# Changes to a minibinder against a DUF2288 domain-containing protein

The target was a DUF2288 domain-containing protein from Pseudomonadota.

Target sequence: MTDTSPLSSADQQLLRAKLNTETARIHWQELQRYFAAGKLISVAAELDLIEVAYQLASDNAAQLQQWLAAGLVQRVQDDQASQWQADEQEFWAVVVRPWVVIQPMKKEAH

Starting binder: SEDDDDSYSFRKRLKEVDNYSEKDAKKRAKRMIKSYVKANAGSGLSKEELVDIYIRLMRANFEVFSSISEEELERMADEDDDD

Predicted structure:
Amino acid sequence: MTDTSPLSSADQQLLRAKLNTETARIHWQELQRYFAAGKLISVAAELDLIEVAYQLASDNAAQLQQWLAAGLVQRVQDDQASQWQADEQEFWAVVVRPWVVIQPMKKEAH
Amino acid sequence: SEDDDDSYSFRKRLKEVDNYSEKDAKKRAKRMIKSYVKANAGSGLSKEELVDIYIRLMRANFEVFSSISEEELERMADEDDDD
């Protein structure tokens, strides 16, 4: 069943909470095969990973189009992948089938 | 242990991505096409124009959808799926 109407406020909170509990830390090494399969979606630092995942899970095509046009959400590019491999970059990640939605974690200097 | 890790739920979900089918990808594509058309029903564009715009978006940006033919994506827009 496709739900193109907004969920109730309670159902929205439940979906966001579910996505939050399903979010994990993961290294690029484990993401590489999903990059090769074209299943990674990256999220810019200024966006909230859970909100992006929520809108994808809700099939909000119009919001997704806006983020793609602004470059705030995009398929992982080859040059990004190369840099992240070299950096052994770590991500926050959440699954929204068929994608894995990722956001680079900032590494802190010691 | 890895079974008690915070990432257990995520890794279970990753297996679902590993095992997703073309049928699953088509279901998502259909929902997104119909969502786009409904969201833009007041735009002044015809359903056919909206479907064409969204098919271009899907195929340009999402490799998982690039293997679905344009004819099949158009057919999905007309299918009855939430009655």

All structures and changes in binding described here were computed by prediction, and none was measured.

## E16W+F62I

The predicted consequence of E16W+F62I was much weaker binding. In the starting design, our first baseline, binder E16 only grazed target R97, while the loop residue F62 lay against a hydrophobic patch of target I41, L64, L68 and W99. Isoleucine may have covered that patch less well than a ring, but the mutant could not be placed reliably on the target, leaving no new contacts to interpret.

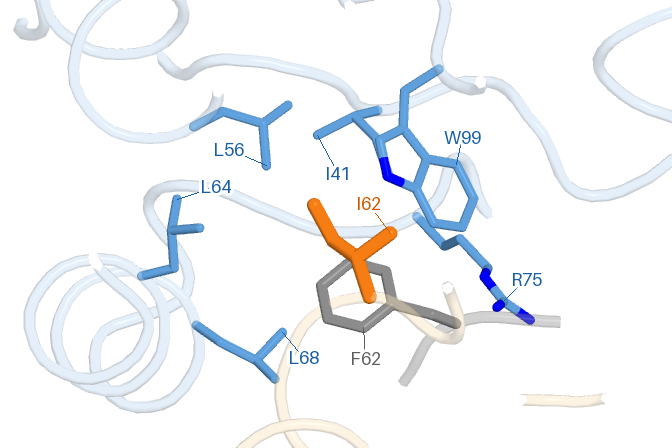
F62I near target I41, L64, L68 and W99, with the old side chain gray, the new one orange and target residues blue. Only one of the repeated predictions is pictured each time, with dashes for its possible hydrogen bonds; the text counts only contacts that most of the models share.

## R13H+S35P

Incorporating R13H+S35P was predicted to reduce affinity sharply. On the binder's first helix, R13 had formed a salt bridge with target E22 and touched V95; on the second, S35 had hydrogen-bonded to the backbone of target D59. Histidine is shorter and mostly uncharged, and proline lacks a hydroxyl and disrupts helices. Either could have mattered, but again no dependable pose emerged.

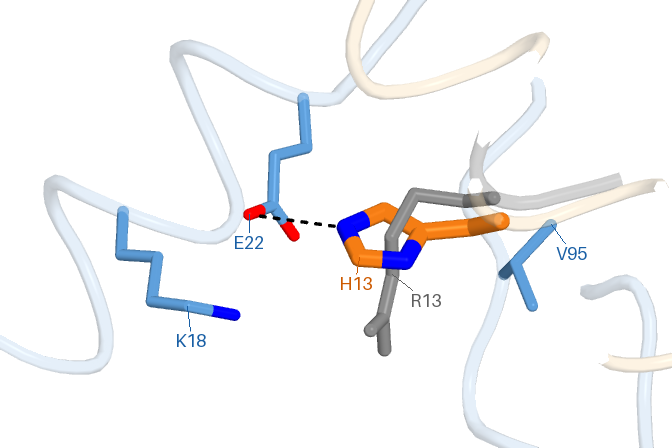
R13H with target K18, E22 and V95.

## R28K+F65D

With R28K+F65D, modelled binding improved greatly. Lysine on the second helix kept the arginine's salt bridge to target D59, hydrogen bond to the L56 backbone and packing against W99. It gave up a bond to the target's R97 backbone and added packing on D59.

In the binder's tail, D65 made no lasting contact where F65 had touched target W99. Binder F62 also left that tryptophan, and M58 moved in against it. The slimmer lysine or this repacking may have given a better fit, though the two changes could not be separated. Both were carried into the new baseline.

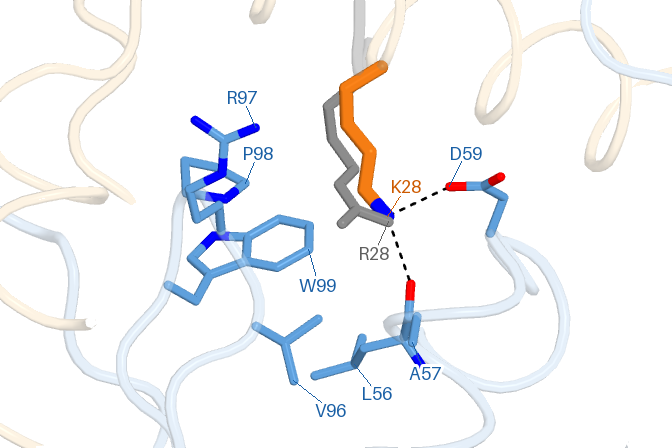
R28K with target L56, D59, R97 and W99.

## K28R+I33L

K28R+I33L was expected to weaken the complex with the target. The restored arginine regained its bond to the target's R97 backbone, but neither it nor binder M58 now packed against target W99. Binder position 33 stayed clear of the target with either side chain. That cast suspicion on the arginine, although leucine could have acted through the binder's fold.

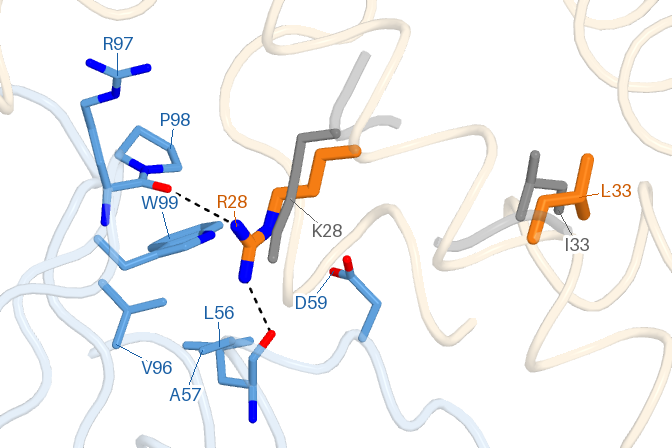
K28R+I33L, shown with target L56, D59, R97 and W99.

## R11I+D24L

Compared with the baseline, the binder carrying R11I+D24L showed a large loss of predicted affinity. Two salt bridges disappeared, one from binder R11 to target E30 and one from binder D24 to target R97. Neither hydrophobic replacement found a steady partner, which suggested that at least one of these sites needed complementary charge.

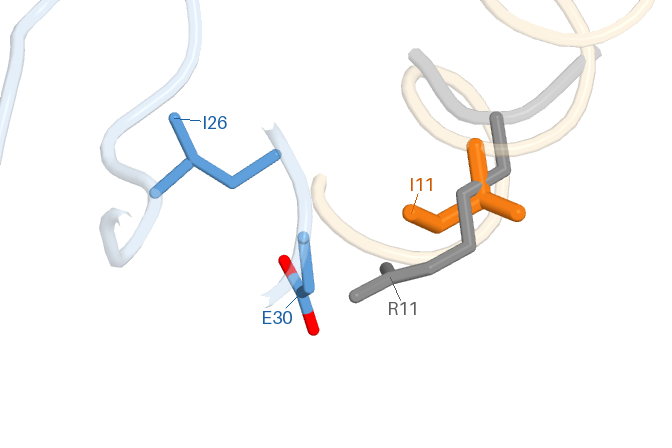
R11I with target I26 and E30.

## Y20W+Y54L

As far as predicted binding went, Y20W+Y54L was detrimental. In the loop after the binder's first helix, W20 lay against target R97 and P98 as tyrosine had, and on the third helix L54 still touched target A61. However, the salt bridge from binder D24 to target R97 was lost, perhaps because the larger ring disturbed that arginine.

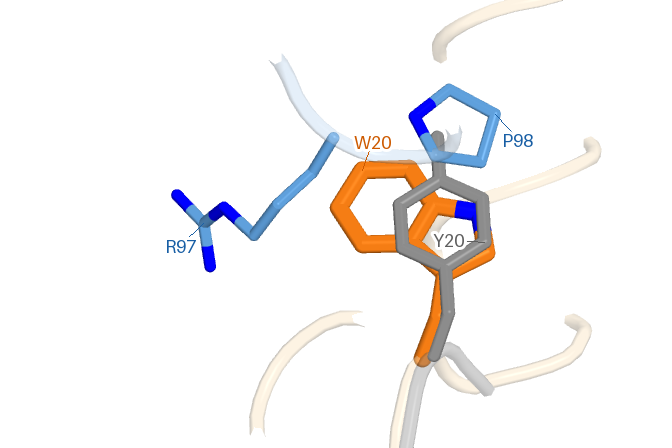
Y20W with target R97 and P98.

## K28R+E63G

K28R+E63G resulted in weaker computed binding. Arginine kept the salt bridge to target D59 and the contact with W99, but bonded to the backbone of R97 instead of L56. Binder position 63 only skimmed the target before and after, though glycine may have loosened its loop. Farther away, binder D18 lost its hydrogen bond and packing with target Y34, a loss the new contacts elsewhere apparently did not offset.

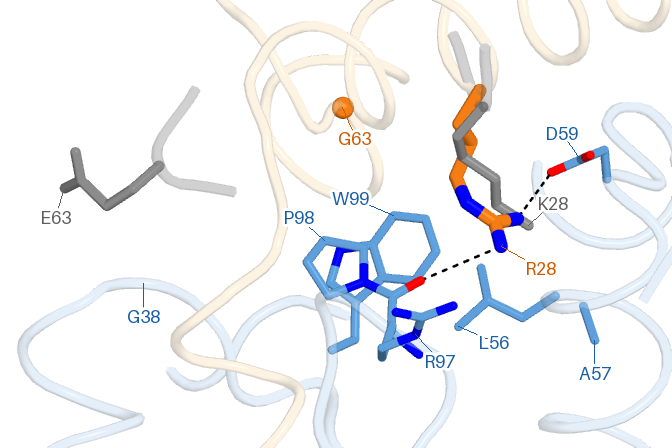
K28R+E63G with target G38, L56, D59, R97 and W99.

## D24E+S35I

Introducing D24E+S35I lowered the predicted affinity. The longer E24 preserved the salt bridge to target R97. I35 rested against target D59 but could not make serine's hydrogen bond to its backbone. A small hydroxyl probably suited this polar target loop better, although the extra length at binder position 24 may also have had a cost.

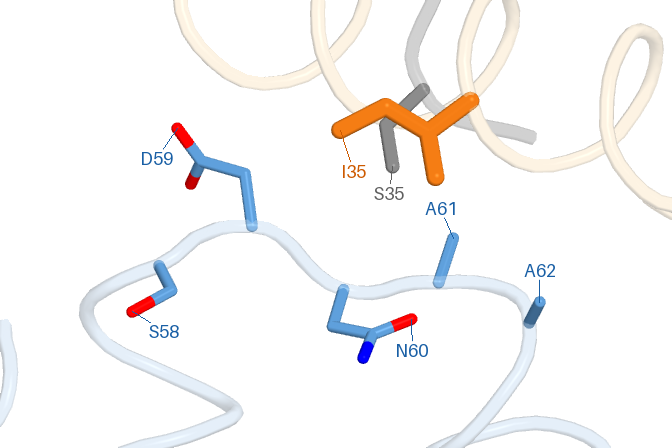
S35I with target S58, D59, N60 and A61.

## R13L+N61Q

For R13L+N61Q, the prediction was that binding worsened. Binder L13 still packed against target E22 and V95, shedding an unfavorable approach to target K18 but also the E22 salt bridge. At the end of the third helix, Q61 kept its contact with target L68 and reached the R75 backbone. That end of the binder gained contacts while D18 let go of target Y34, so the first helix may have lost more than the third gained.

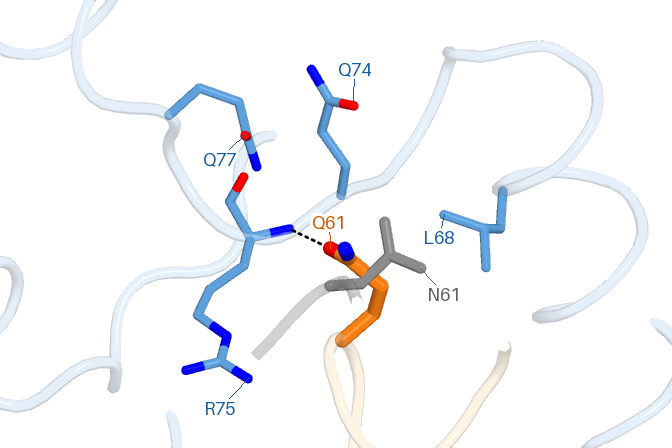
N61Q with target L68, Q74 and R75.

## Y20F+K28Y

Y20F+K28Y was expected to weaken the complex substantially. Binder F20 retained the tyrosine's contacts with target R97 and P98. Y28 packed against target P98 and W99 and hydrogen-bonded to the latter, but gave up both the D59 salt bridge and the L56 backbone bond. Losing the positive charge beside target D59 seemed the likelier cause.

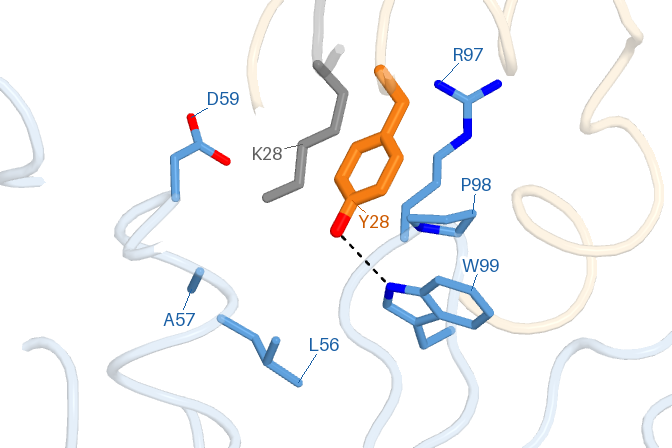
K28Y with target L56, D59, P98 and W99.

## K28R+Y36F

Relative to the baseline, the K28R+Y36F mutant lost predicted affinity. Arginine again exchanged the target's L56 backbone for that of R97. Binder F36 stayed against target A61 and Q65 but lost the contact with A62 and, lacking a hydroxyl, the hydrogen bond to Q65. Every return to R28 so far had fared worse, which pointed toward lysine, though a second change had always come along.

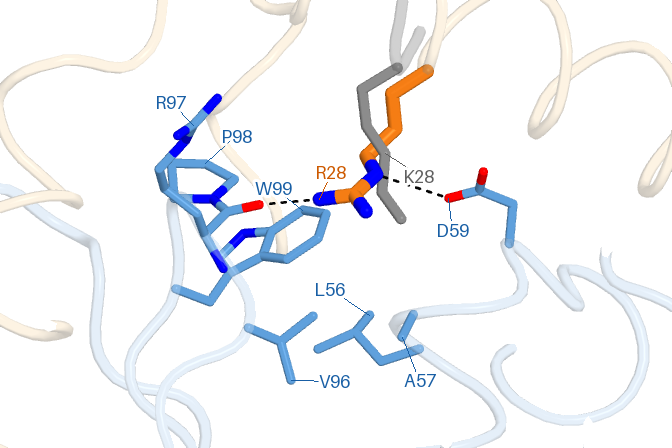
K28R with target L56, D59, R97 and W99.

## V17W+M32F

For modelled binding, V17W+M32F was strongly detrimental. On the first helix, W17 kept valine's contacts with target Y34 and K39, left V95, and reached R97 and P98, bonding to the latter's backbone. On the second, F32 added target L64 and W99 to methionine's D59 and A61. Meanwhile, binder L14 lost target V100 and binder D18 lost Y34. The bulkier side chains touched more of the target but may have pushed the first helix out of its seat.

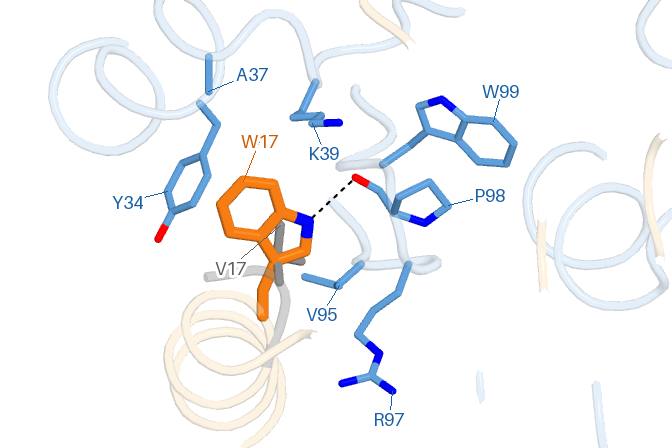
V17W with target Y34, K39, V95, R97 and P98.

## D6S+S9R

The predicted consequence of D6S+S9R was stronger binding. Near the start of the first helix, D6 had only brushed target A24, and S9 had no stable partner. Now S6 hydrogen-bonded to the backbone of target T21, and R9 lay along T21 and E22. Removing an acid and adding a base plausibly suited the neighborhood of target E22, although R9 formed no salt bridge. The pair joined R28K+F65D in the baseline.

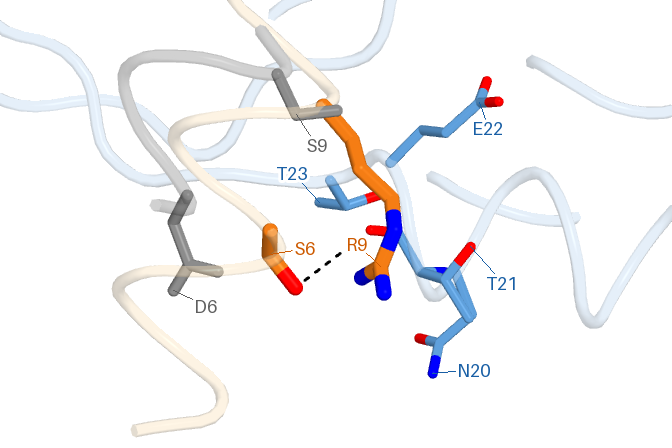
D6S+S9R with target T21, E22 and T23.

## F10E+Y20E

Incorporating F10E+Y20E cut the predicted affinity steeply. Binder F10 had sat on a hydrophobic strand surface formed by target A24, I26, A93, V94, V95 and V100, and glutamate kept only A24 and I26. Binder S6 also lost its bond to target T21. E20 gained a salt bridge to target R97 but left P98. Putting a charge on that nonpolar strand surface was probably the larger cost.

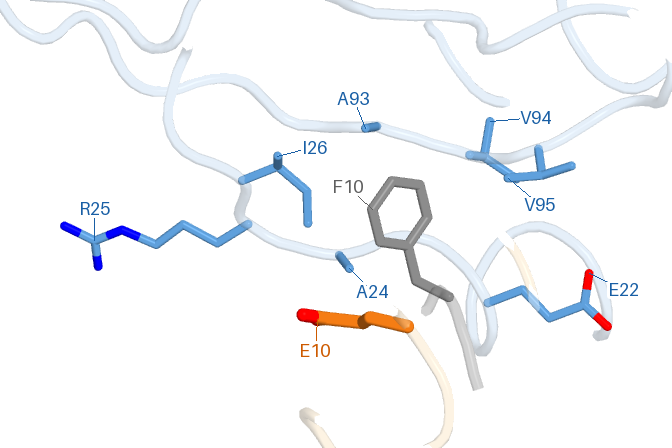
F10E with target A24, I26, A93, V94 and V95.

## N61M+V64P

With N61M+V64P, computed binding worsened greatly. Binder N61 had touched only target L68, whereas methionine spread across I41, L64, L68 and W99. At the same time, binder F62 lost target I41 and binder M58 lost W99, suggesting that methionine competed with its neighbors. P64 gave up only valine's glancing contacts, but may have constrained the binder's loop.

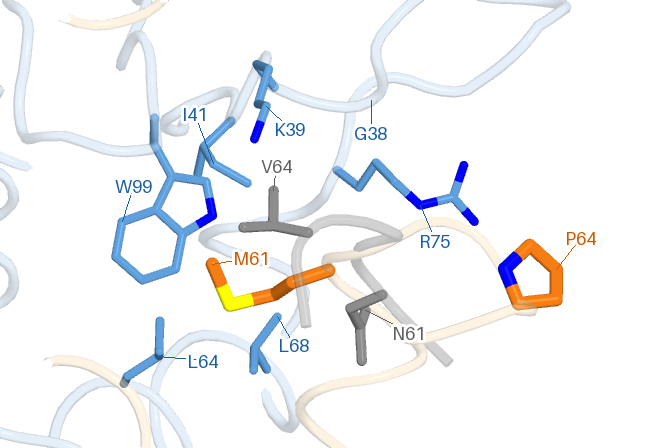
N61M+V64P with target G38, I41, L64, L68 and W99.

## D3E+F62D

D3E+F62D was expected to leave the complex far weaker. Binder position 3 made no regular contact with either side chain. D62 abandoned target I41, L64 and L68 for a salt bridge with R75, and the hydrogen bond from binder Y36 to target Q65 also went. An ion pair was apparently a poor exchange for an aromatic ring on that hydrophobic patch.

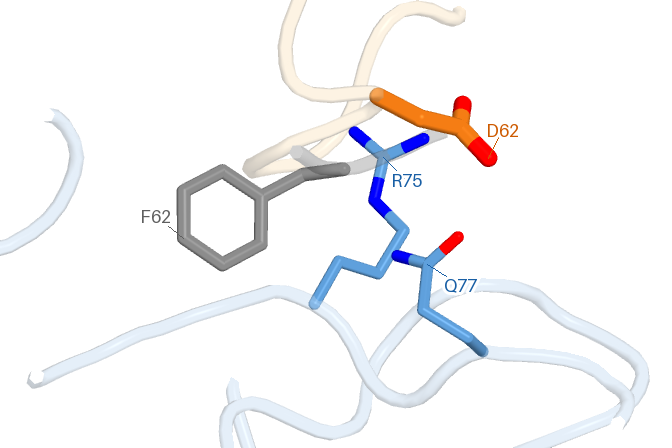
F62D near target R75 and Q77, with the old binder superimposed on the new pose.

## N61M+F62D

Against the baseline, the binder carrying N61M+F62D showed a large drop in predicted affinity. M61 took over target I41, L64 and L68 and also reached W99, while D62 made only passing contact with target A37, G38 and R75. The patch was therefore still covered, yet methionine from the adjacent position did not seem able to stand in for the ring.

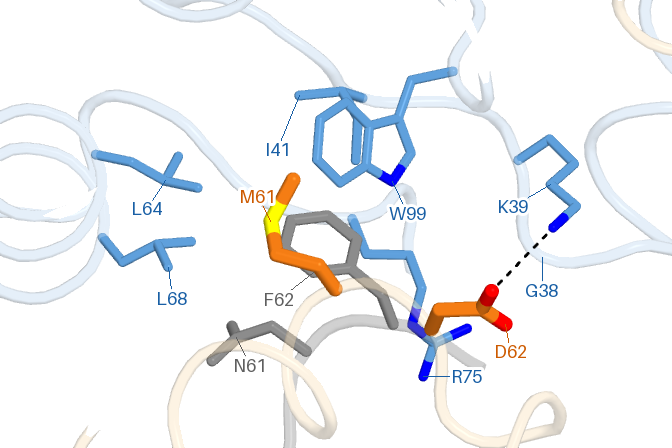
N61M+F62D with target I41, L64, L68, R75 and W99.

## D3E+N61M

In terms of predicted binding, D3E+N61M was highly unfavorable. Binder E3 again stayed off the target, and M61 contacted target I41, L64, L68 and Q74. Although F62 was retained, binder M58 lost target W99 and binder D24 lost its salt bridge to R97. With the other change so mild, methionine was the likelier cause, as fitted the poor showing of every mutant that carried it.

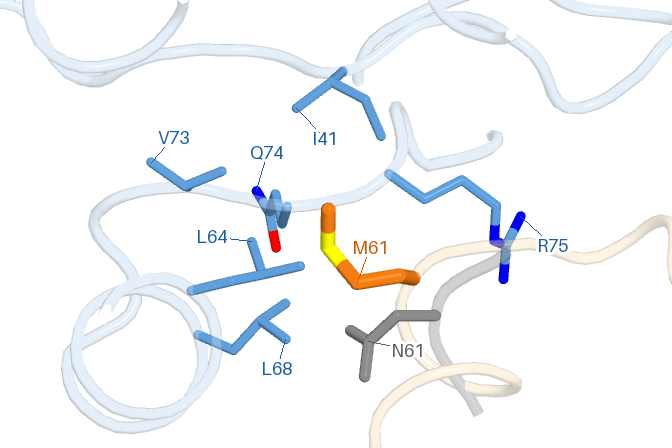
N61M with target I41, L64, L68 and Q74.

## Y36F+A60M

Y36F+A60M led to weaker modelled binding. F36 once more lost the hydrogen bond to target Q65 and the contact with A62, and binder Y54 came away from target A61. On the third helix, A60 had been just within reach of target R75, and methionine found no lasting contact. Both Y36F mutants thus hinted that the hydroxyl was useful, without isolating it.

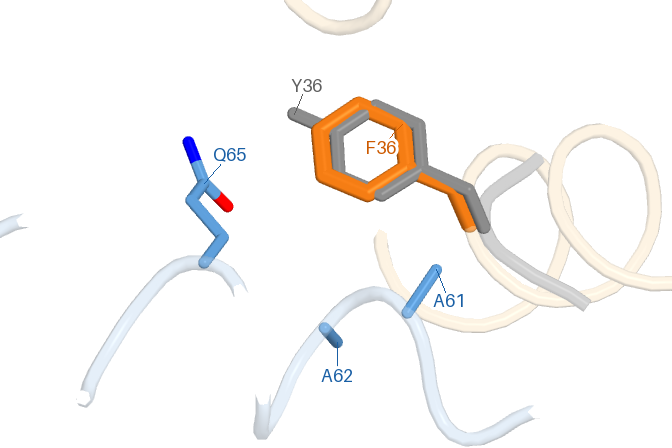
Y36F with target A61, A62 and Q65.

## What this target wants from a binder

The best design carried D6S+S9R+R28K+F65D. Its interface was modelled with confidence, and its predicted binding was far better than that of the starting design.

Final binder: SEDDDSSYRFRKRLKEVDNYSEKDAKKKAKRMIKSYVKANAGSGLSKEELVDIYIRLMRANFEVDSSISEEELERMADEDDDD

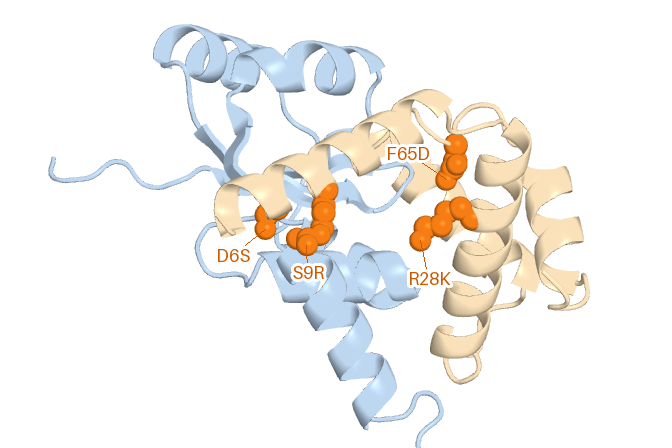
The final complex, with the target pale blue, the binder pale orange and side chains that differ from the start as orange spheres.

Because changes always came in pairs, the preferences at single positions remain inferences. The predictions favored two aromatic anchors: binder F10 on the target's strand surface around I26 and V95, and binder F62 on target I41, L64 and L68. Between them, the binder's aliphatic L14 and V17 lay against target Y34 and V95, Y20 against R97 and P98, M32 against D59 and A61, and M58 against W99.

Around this packing, the predictions favored complementary charge: binder R11 with target E30, R13 with E22, D18 with R33, D24 with R97, and K28 and R31 with D59. Lysine appeared preferable to arginine or tyrosine at binder position 28. Hydroxyls on binder S6, S35 and Y36 supplied hydrogen bonds to the target's T21 backbone, D59 backbone and Q65, respectively, while R9 extended the interface along target T21 and E22.

The predictions argued against acids at either aromatic anchor, uncharged replacements for salt-bridging residues, and added bulk at binder positions 17 and 32 together or at 61. Larger side chains often reached more of the target, but the favored design kept the packing and polar bonds that they tended to displace.